Student: The target is a bacterial carrier domain-containing protein, and the binder is a nanobody, numbered sequentially along its chain.

Target: MSELQRLRDAFRTALDLPADAPVDDLRYQDNEKWDSLAHMSLVAAIEDEFSVMIDTDDVIGMSSFGEAVRILGKYGVDVK

Starting nanobody: QVQLVESGGGSVQPGGSLRLSCVVSGYTSSVRAVGWFRQVPGKGLEWVSGIFLRYGLAYYADSVKGRFTISQDNAKNTVYLQMNSLKPEDTAMYYCAALLKDDVLGKFYWYWGKGTQVTVSS

Here is the predicted structure of the unmutated complex.
Amino acid sequence: MSELQRLRDAFRTALDLPADAPVDDLRYQDNEKWDSLAHMSLVAAIEDEFSVMIDTDDVIGMSSFGEAVRILGKYGVDVK
Amino acid sequence: QVQLVESGGGSVQPGGSLRLSCVVSGYTSSVRAVGWFRQVPGKGLEWVSGIFLRYGLAYYADSVKGRFTISQDNAKNTVYLQMNSLKPEDTAMYYCAALLKDDVLGKFYWYWGKGTQVTVSS
Repeated sequence: MSELQRLRDAFRTALDLPADAPVDDLRYQDNEKWDSLAHMSLVAAIEDEFSVMIDTDDVIGMSSFGEAVRILGKYGVDVK
Repeated sequence: QVQLVESGGGSVQPGGSLRLSCVVSGYTSSVRAVGWFRQVPGKGLEWVSGIFLRYGLAYYADSVKGRFTISQDNAKNTVYLQMNSLKPEDTAMYYCAALLKDDVLGKFYWYWGKGTQVTVSS
């Protein structure tokens, strides 16, 4: 399973979405499923999945799926 | 096994204040966040506030922004909800909840306390 697929699955699980839901275009608080409550679950799930400790500024700045990909790159996770 | 004990509920007049406490014990190192939810009888649960513990980041529902403040005291394993400028619509059972990974399911879930009643009325 690719890192990209692992990230998609983390989003679906944390946001309580179907297993095949499209997630690549999701934005924080633009979709009713990704509110601040879900954000805490999502960050926790990403940190657990990729064994990273995300800095506070990056948690605040994780405003889309695309930003999550970019941020993980900072921590050595090449999401492809 | 995480345990959550809420306290500090009670009755106050509109405009009053209360401070809720949530003491978290057992398995506390695995808890990523603590939050507060509330339920009016006959209605669904409403998320109120949460604190992402490692980050110290506080989040609030729009209905309580500017009136409620969530904080933590790690020495006491306690999260507080300071509720100011209380309104009758804040009347509800308030539940503390902890975010942690379920070992069997491998997913993060919110685990709930038993609740403490807040009543705001003349």

Tutor: All the structures and binding outcomes we discuss are computer predictions, not measurements.

Student: What happens with G50K/L57F, both in the binder's CDR2?

Tutor: G50 only grazes the target's M40, while L57 rests against its T56, V59 and I60. The design ranks far worse than the start, which remains our reference, and the model cannot place it reliably on the target. Both residues grow, so crowding is plausible, but their effects cannot be separated.

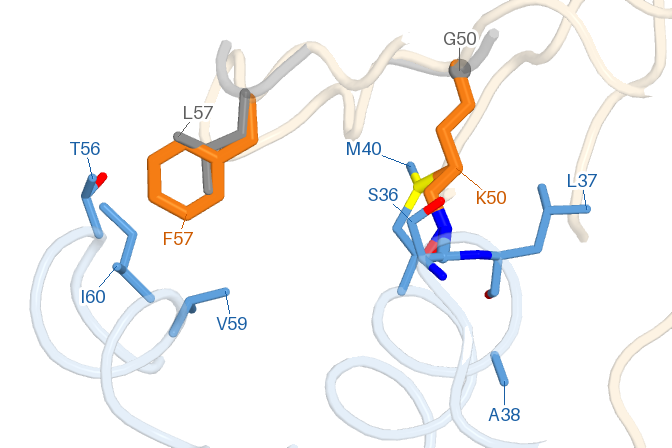
G50K/L57F near the target's M40, T56, V59 and I60, with old side chains in gray, new ones in orange and target residues in blue. Here and below, any dashes link polar atoms that lie close in one sampled model; a bond that most other predictions lack is treated as absent in the text.

Student: And Y55L, in the same loop?

Tutor: Y55 hydrogen-bonds to the target's E47 and I54 backbone, and lies against I54, D55, T56 and V59. Predicted affinity is higher with leucine, so this becomes the reference. L55 keeps only the D55 contact, and the binder's F52 leaves the target's V59. However, the binder's W47 gains a hydrogen bond to the target's S36 and contact with M40, and its Y59 reaches the target's H39. Removing the ring may let the neighbours settle more favorably.

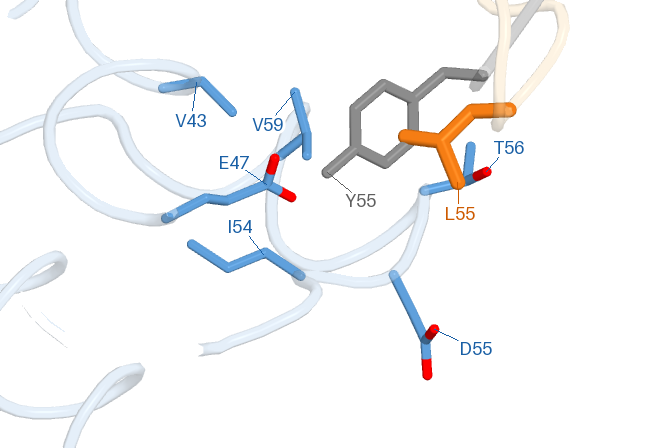
Y55L beside the target's E47, I54, D55, T56 and V59.

Student: How does F52Y/R54N fare?

Tutor: F52 sits against the target's M40 and V43. R54 forms a salt bridge with its E47, touches M53 and hydrogen-bonds to the I54 backbone. The modelled interface deteriorates sharply. Y52 adds a hydrogen bond to the target's H39 backbone and reaches V59, but N54 merely brushes M53. Losing arginine's charge and reach probably hurts, though the tyrosine may contribute.

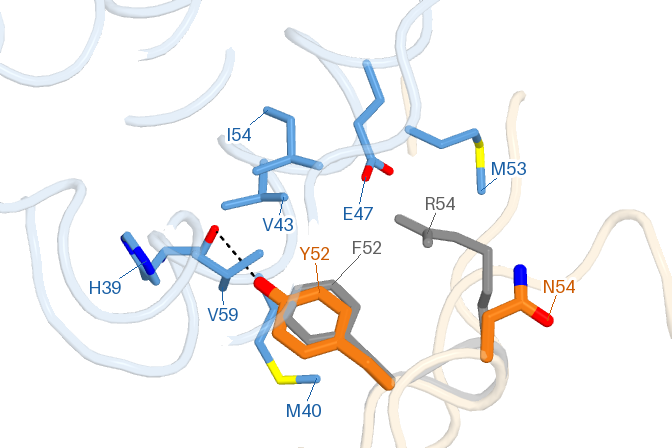
F52Y/R54N with the target's H39, M40, V43, E47, M53 and I54.

Student: What about L55P?

Tutor: L55 touches the target's D55. With proline, predicted affinity is much lower. P55 meets the target's T56 instead, and the hydrogen bonds from the binder's W47 to S36 and from its R54 to the I54 backbone disappear. The binder's Y59 also leaves the target's S36. Proline restricts the backbone, so it may distort CDR2.

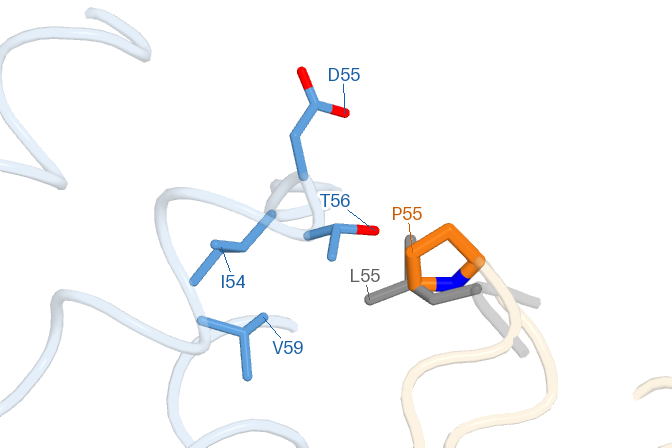
L55P near the target's I54, D55, T56 and V59.

Student: What does G50M do by itself?

Tutor: G50 lies at the fringe of the target's M40. The design ranks far worse, and no dependable binding arrangement emerges. Since this is the only mutation, it suggests that the space beside the glycine cannot comfortably take a long side chain, even a flexible, hydrophobic one.

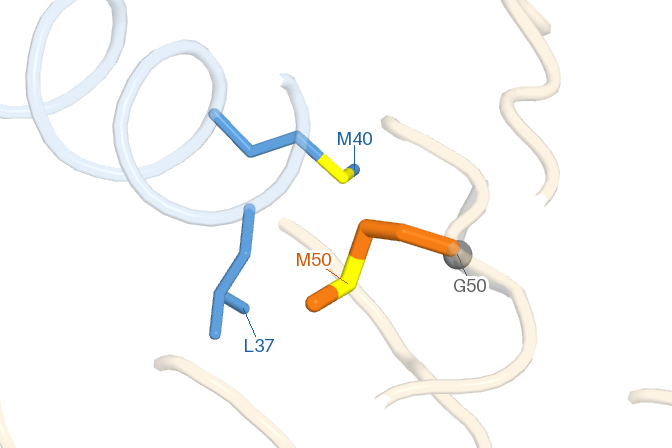
G50M laid onto the reference pose, near the target's L37 and M40.

Student: Over in CDR3, what comes of K107P?

Tutor: K107 leans on the target's T13. Predicted affinity is lower. P107 hardly reaches T13, and the binder's W47 still touches the target's S36 but loses its hydrogen bond. A stiffer loop could shift how the nanobody sits, so the T13 contact need not be the cause.

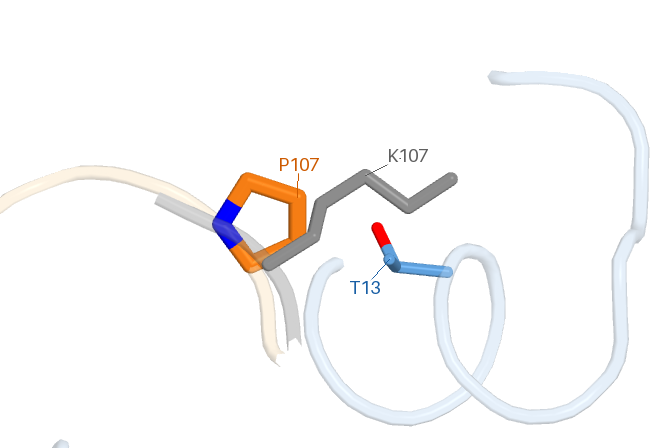
K107P beside the target's T13.

Student: Suppose the mutations are G50I/L57Y?

Tutor: G50 skims the target's M40, and L57 covers its T56, V59 and I60. This ranks far worse, with too uncertain a placement to read contacts from. Given G50M, bulk at position 50 could be enough to explain it, and the tyrosine's effect stays unknown.

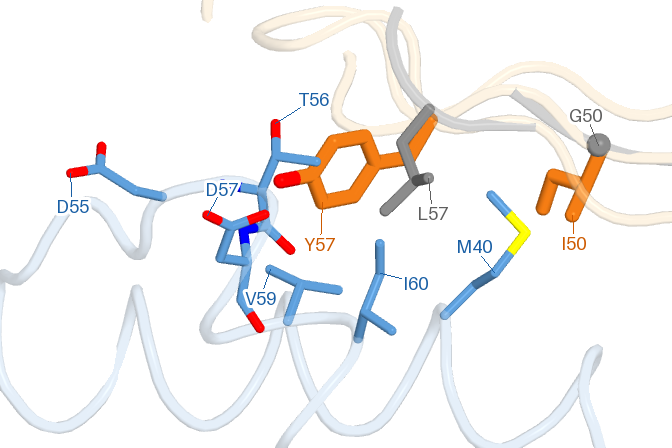
G50I/L57Y laid onto the reference pose, near the target's M40, T56, V59 and I60.

Student: How about Y109L?

Tutor: Y109, in CDR3, makes no lasting contact with the target. The modelled interface improves, and the reference now carries Y55L/Y109L. Leucine makes no lasting contact either, so the contacts do not explain the gain. It might influence how its neighbours F108 and W110 are presented to the target.

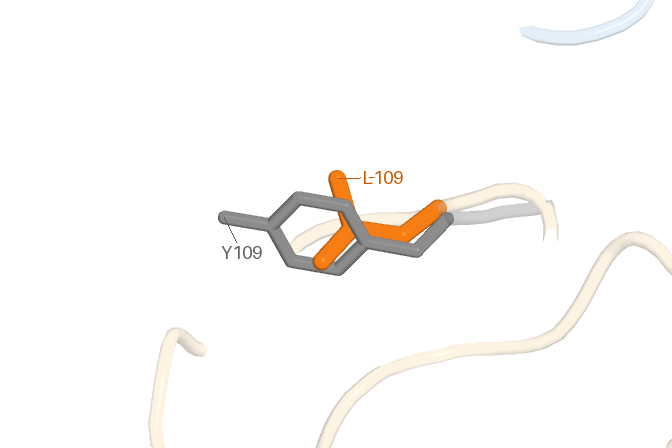
Y109L, with no target residue close enough to be drawn.

Student: What is the outcome of I51F/K107Q?

Tutor: I51 has only a glancing contact with the target's M40, and K107 touches its T13. Predicted affinity is much lower. The new residues keep those contacts, and the binder's L55 even reaches the target's V59, so the contacts give no clear reason. Position 51 usually faces a nanobody's core, where a ring might disturb the base of CDR2, but neither mutation is isolated.

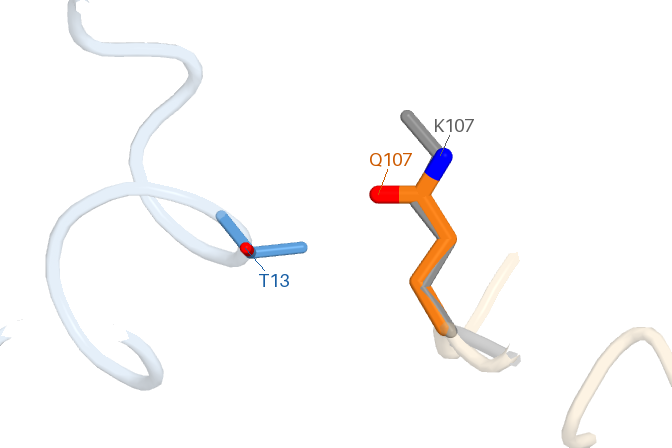
K107Q next to the target's T13.

Student: And G50S/L55F?

Tutor: G50 is just within reach of the target's M40, and L55 rests on its D55. The pair ranks far worse. Contacts actually spread: S50 meets the target's M40, and F55 lies across V43, D55, T56 and V59. But the binder's R32 loses a salt bridge to the target's D48, and its Y59 leaves H39. Either added bulk at 50 or a ring back at 55 could push the binder out of position.

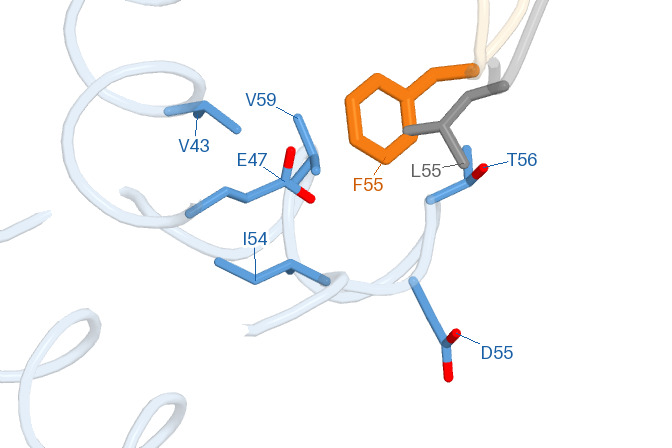
L55F among the target's V43, D55, T56 and V59.

Student: What happens with F52L/D103M?

Tutor: F52 contacts the target's M40 and V43, while D103 in CDR3 has no persistent partner there. Predicted affinity is higher, and both mutations join the reference. L52 keeps only M40, and M103 stays clear of the target. The binder's L55 gains the target's V59, while its L57 leaves T56 and its K107 leaves T13. Leucine may fit more easily, or removing a negative charge may help against an acidic target. Neither can take the credit alone.

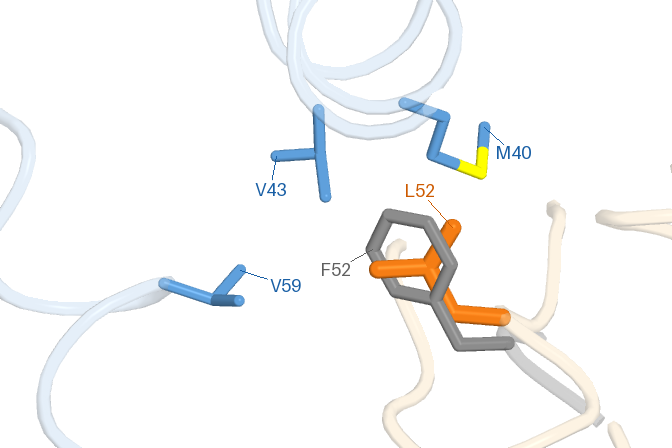
F52L near the target's M40, V43 and V59.

Student: Where does G50I/Y59F land?

Tutor: G50 still only brushes the target's M40, and the binder's Y59 lies against S36, H39 and M40. The modelled interface deteriorates badly. I50 now contacts the target's S36 and M40, but F59 keeps only M40, and the binder's W47 loses that methionine. Isoleucine seems to intrude on space the aromatic residues use, although the missing hydroxyl could matter too.

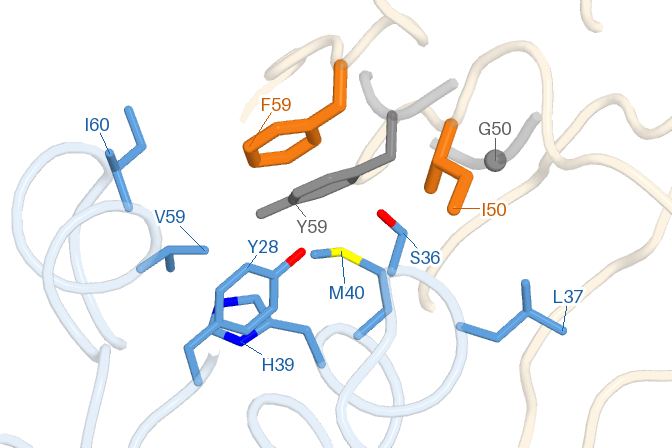
G50I/Y59F around the target's S36, H39 and M40.

Student: What about Y59P/F108P?

Tutor: The binder's Y59 covers the target's S36, H39 and M40, and F108 covers its A44, A45 and D48. The design ranks far worse, and the prediction settles on no trustworthy complex. Removing both rings while constraining the backbone in both places probably costs surface fit and shape together, in unknown shares.

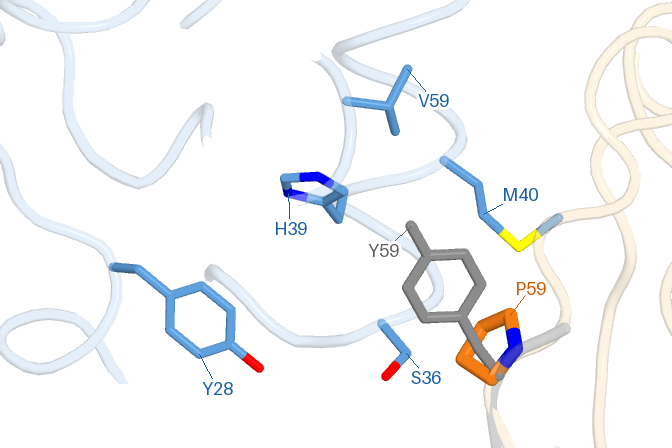
Y59P near the target's S36, H39 and M40.

Student: How does L55T compare?

Tutor: L55 now touches the target's D55 and V59. Predicted affinity is about the same, so the reference keeps leucine. T55 contacts the target's T56 instead, while the binder's L57 regains T56 and its K107 regains T13. Position 55 apparently accepts a modest side chain, polar or not, provided the backbone is not constrained as with proline.

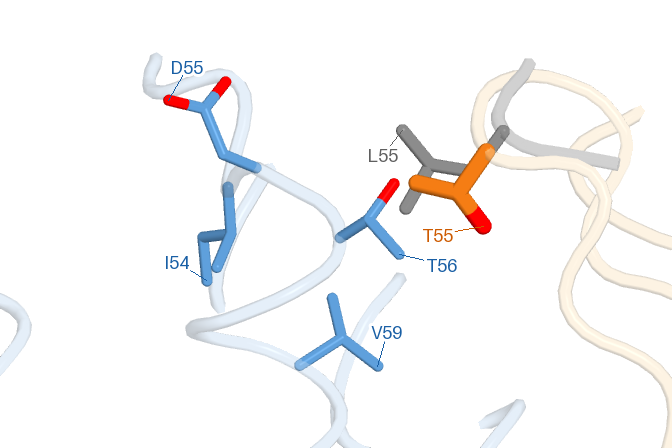
L55T beside the target's D55, T56 and V59.

Student: And L100M/K107R, both in CDR3?

Tutor: Neither L100 nor K107 is in regular contact with the target in this reference. The ranking is essentially unchanged, and neither mutation is kept. M100 remains away from the target, while R107 forms a salt bridge with its D16. A bridge at the rim may add little, because water solvates exposed charges well.

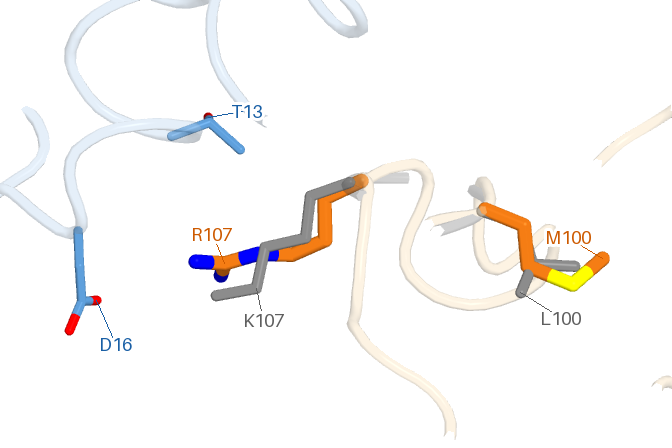
L100M/K107R with the target's T13 and D16.

Student: What does R32H/L57F do?

Tutor: R32, in CDR1, touches the target's A44 and forms salt bridges with E47 and D48. L57 sits against its V59 and I60. Predicted affinity is much lower. H32 keeps A44 but loses the bridges, and F57 trades V59 for T56. A new hydrogen bond from the binder's Y59 to the target's H39 does not compensate. Short, mostly neutral histidine is probably a poor partner for the acids, though F57 may share the blame.

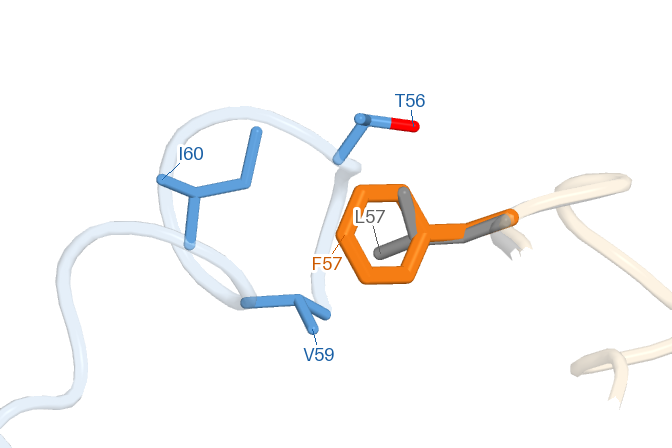
L57F against the target's T56, V59 and I60.

Student: How does R54A/F108L turn out?

Tutor: R54 engages the target's E47, M53 and I54 backbone, and F108 lies over its A44, A45 and D48. The modelled interface deteriorates severely. A54 scarcely reaches M53, and L108 holds the alanines but loses D48. The binder's R32 also loses its bridge to D48, and its W110 leaves the target's M40. Weaker pairing with the acids is a likely cause, as with R54N, but again the arginine mutation has company.

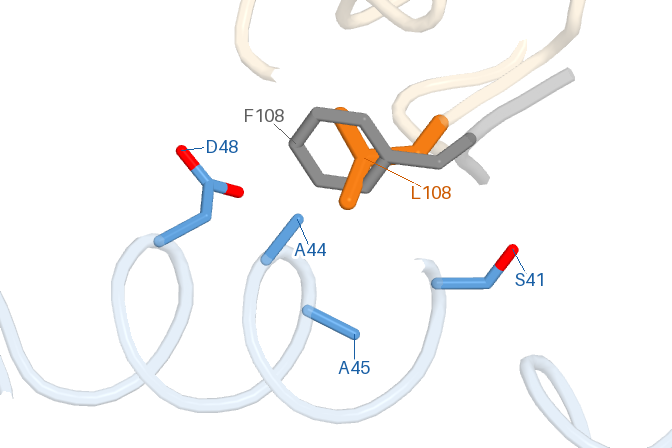
F108L near the target's A44, A45 and D48.

Student: What is the effect of I51N?

Tutor: I51 is only marginally in contact with the target's M40. The design ranks worse. N51 is just as marginal, and the binder's K107 regains the target's T13, so the contacts do not account for the drop. A polar residue may support CDR2 less well from within the fold.

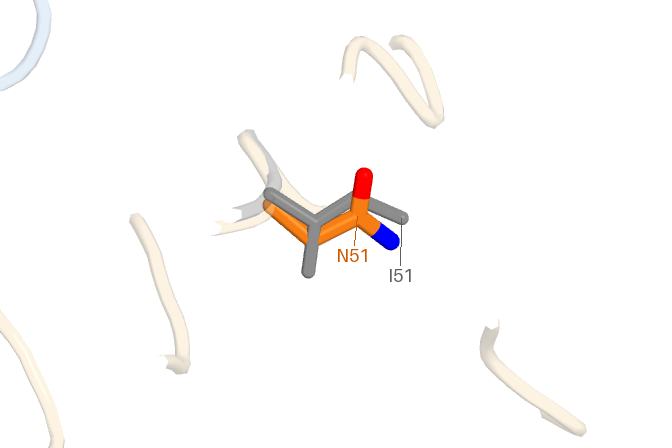
I51N, with no target residue near enough to be shown.

Student: And L53I?

Tutor: The binder's L53 has no consistent contact with the target. Predicted affinity hardly moves, so the reference stands. I53 also stays off the target, although the binder's L57 picks up T56. Swapping similar hydrophobic side chains away from the contact surface seems to matter little.

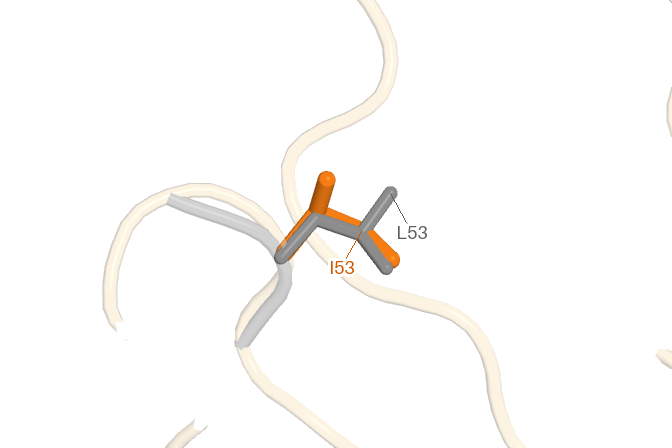
L53I, with no target residue in drawing range.

Student: Which design is best overall?

Tutor: The one carrying F52L/Y55L/D103M/Y109L. It ranks far better than the start, and its interface is predicted with confidence.

Final nanobody: QVQLVESGGGSVQPGGSLRLSCVVSGYTSSVRAVGWFRQVPGKGLEWVSGILLRLGLAYYADSVKGRFTISQDNAKNTVYLQMNSLKPEDTAMYYCAALLKDMVLGKFLWYWGKGTQVTVSS

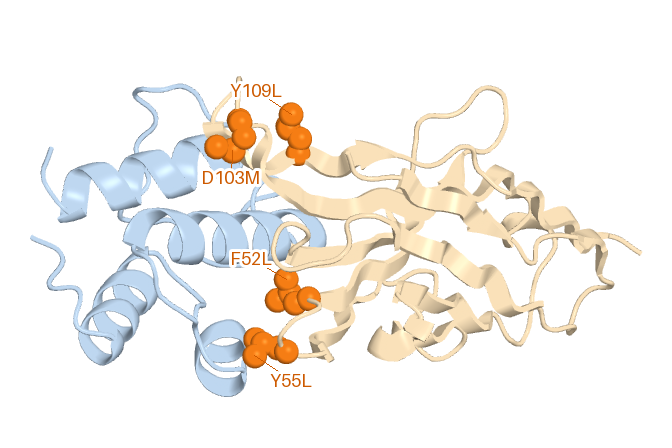
The whole final complex, with the target in pale blue, the binder in pale orange and side chains that differ from the start as orange spheres.

Student: So what does this target want from a binder?

Tutor: The predictions favor hydrophobic cover for the target's L37 and M40, supplied by the binder's F37, W47, L52, Y59 and W110, with W47 and Y59 also reaching the target's S36. The binder's F108 lies over the target's A44 and A45, and its L57 meets V59 and I60. They also favor long, positive side chains facing the target's E47 and D48: the binder's R32, R54 and K101. Support for most of these positions comes from modelled contacts or paired mutations, so their individual worth is uncertain.

Within the binder, the predictions favor glycine at 50, isoleucine at 51, a modest side chain such as leucine or threonine at 55, and leucine over tyrosine at 109. They argue against bulk at 50, proline at 55 or 107, and giving up the arginines, and no design with a ring at 57 fares well. Extra contacts alone do not make a design rank better here, and a smaller side chain that lets its neighbours fit can be worth more.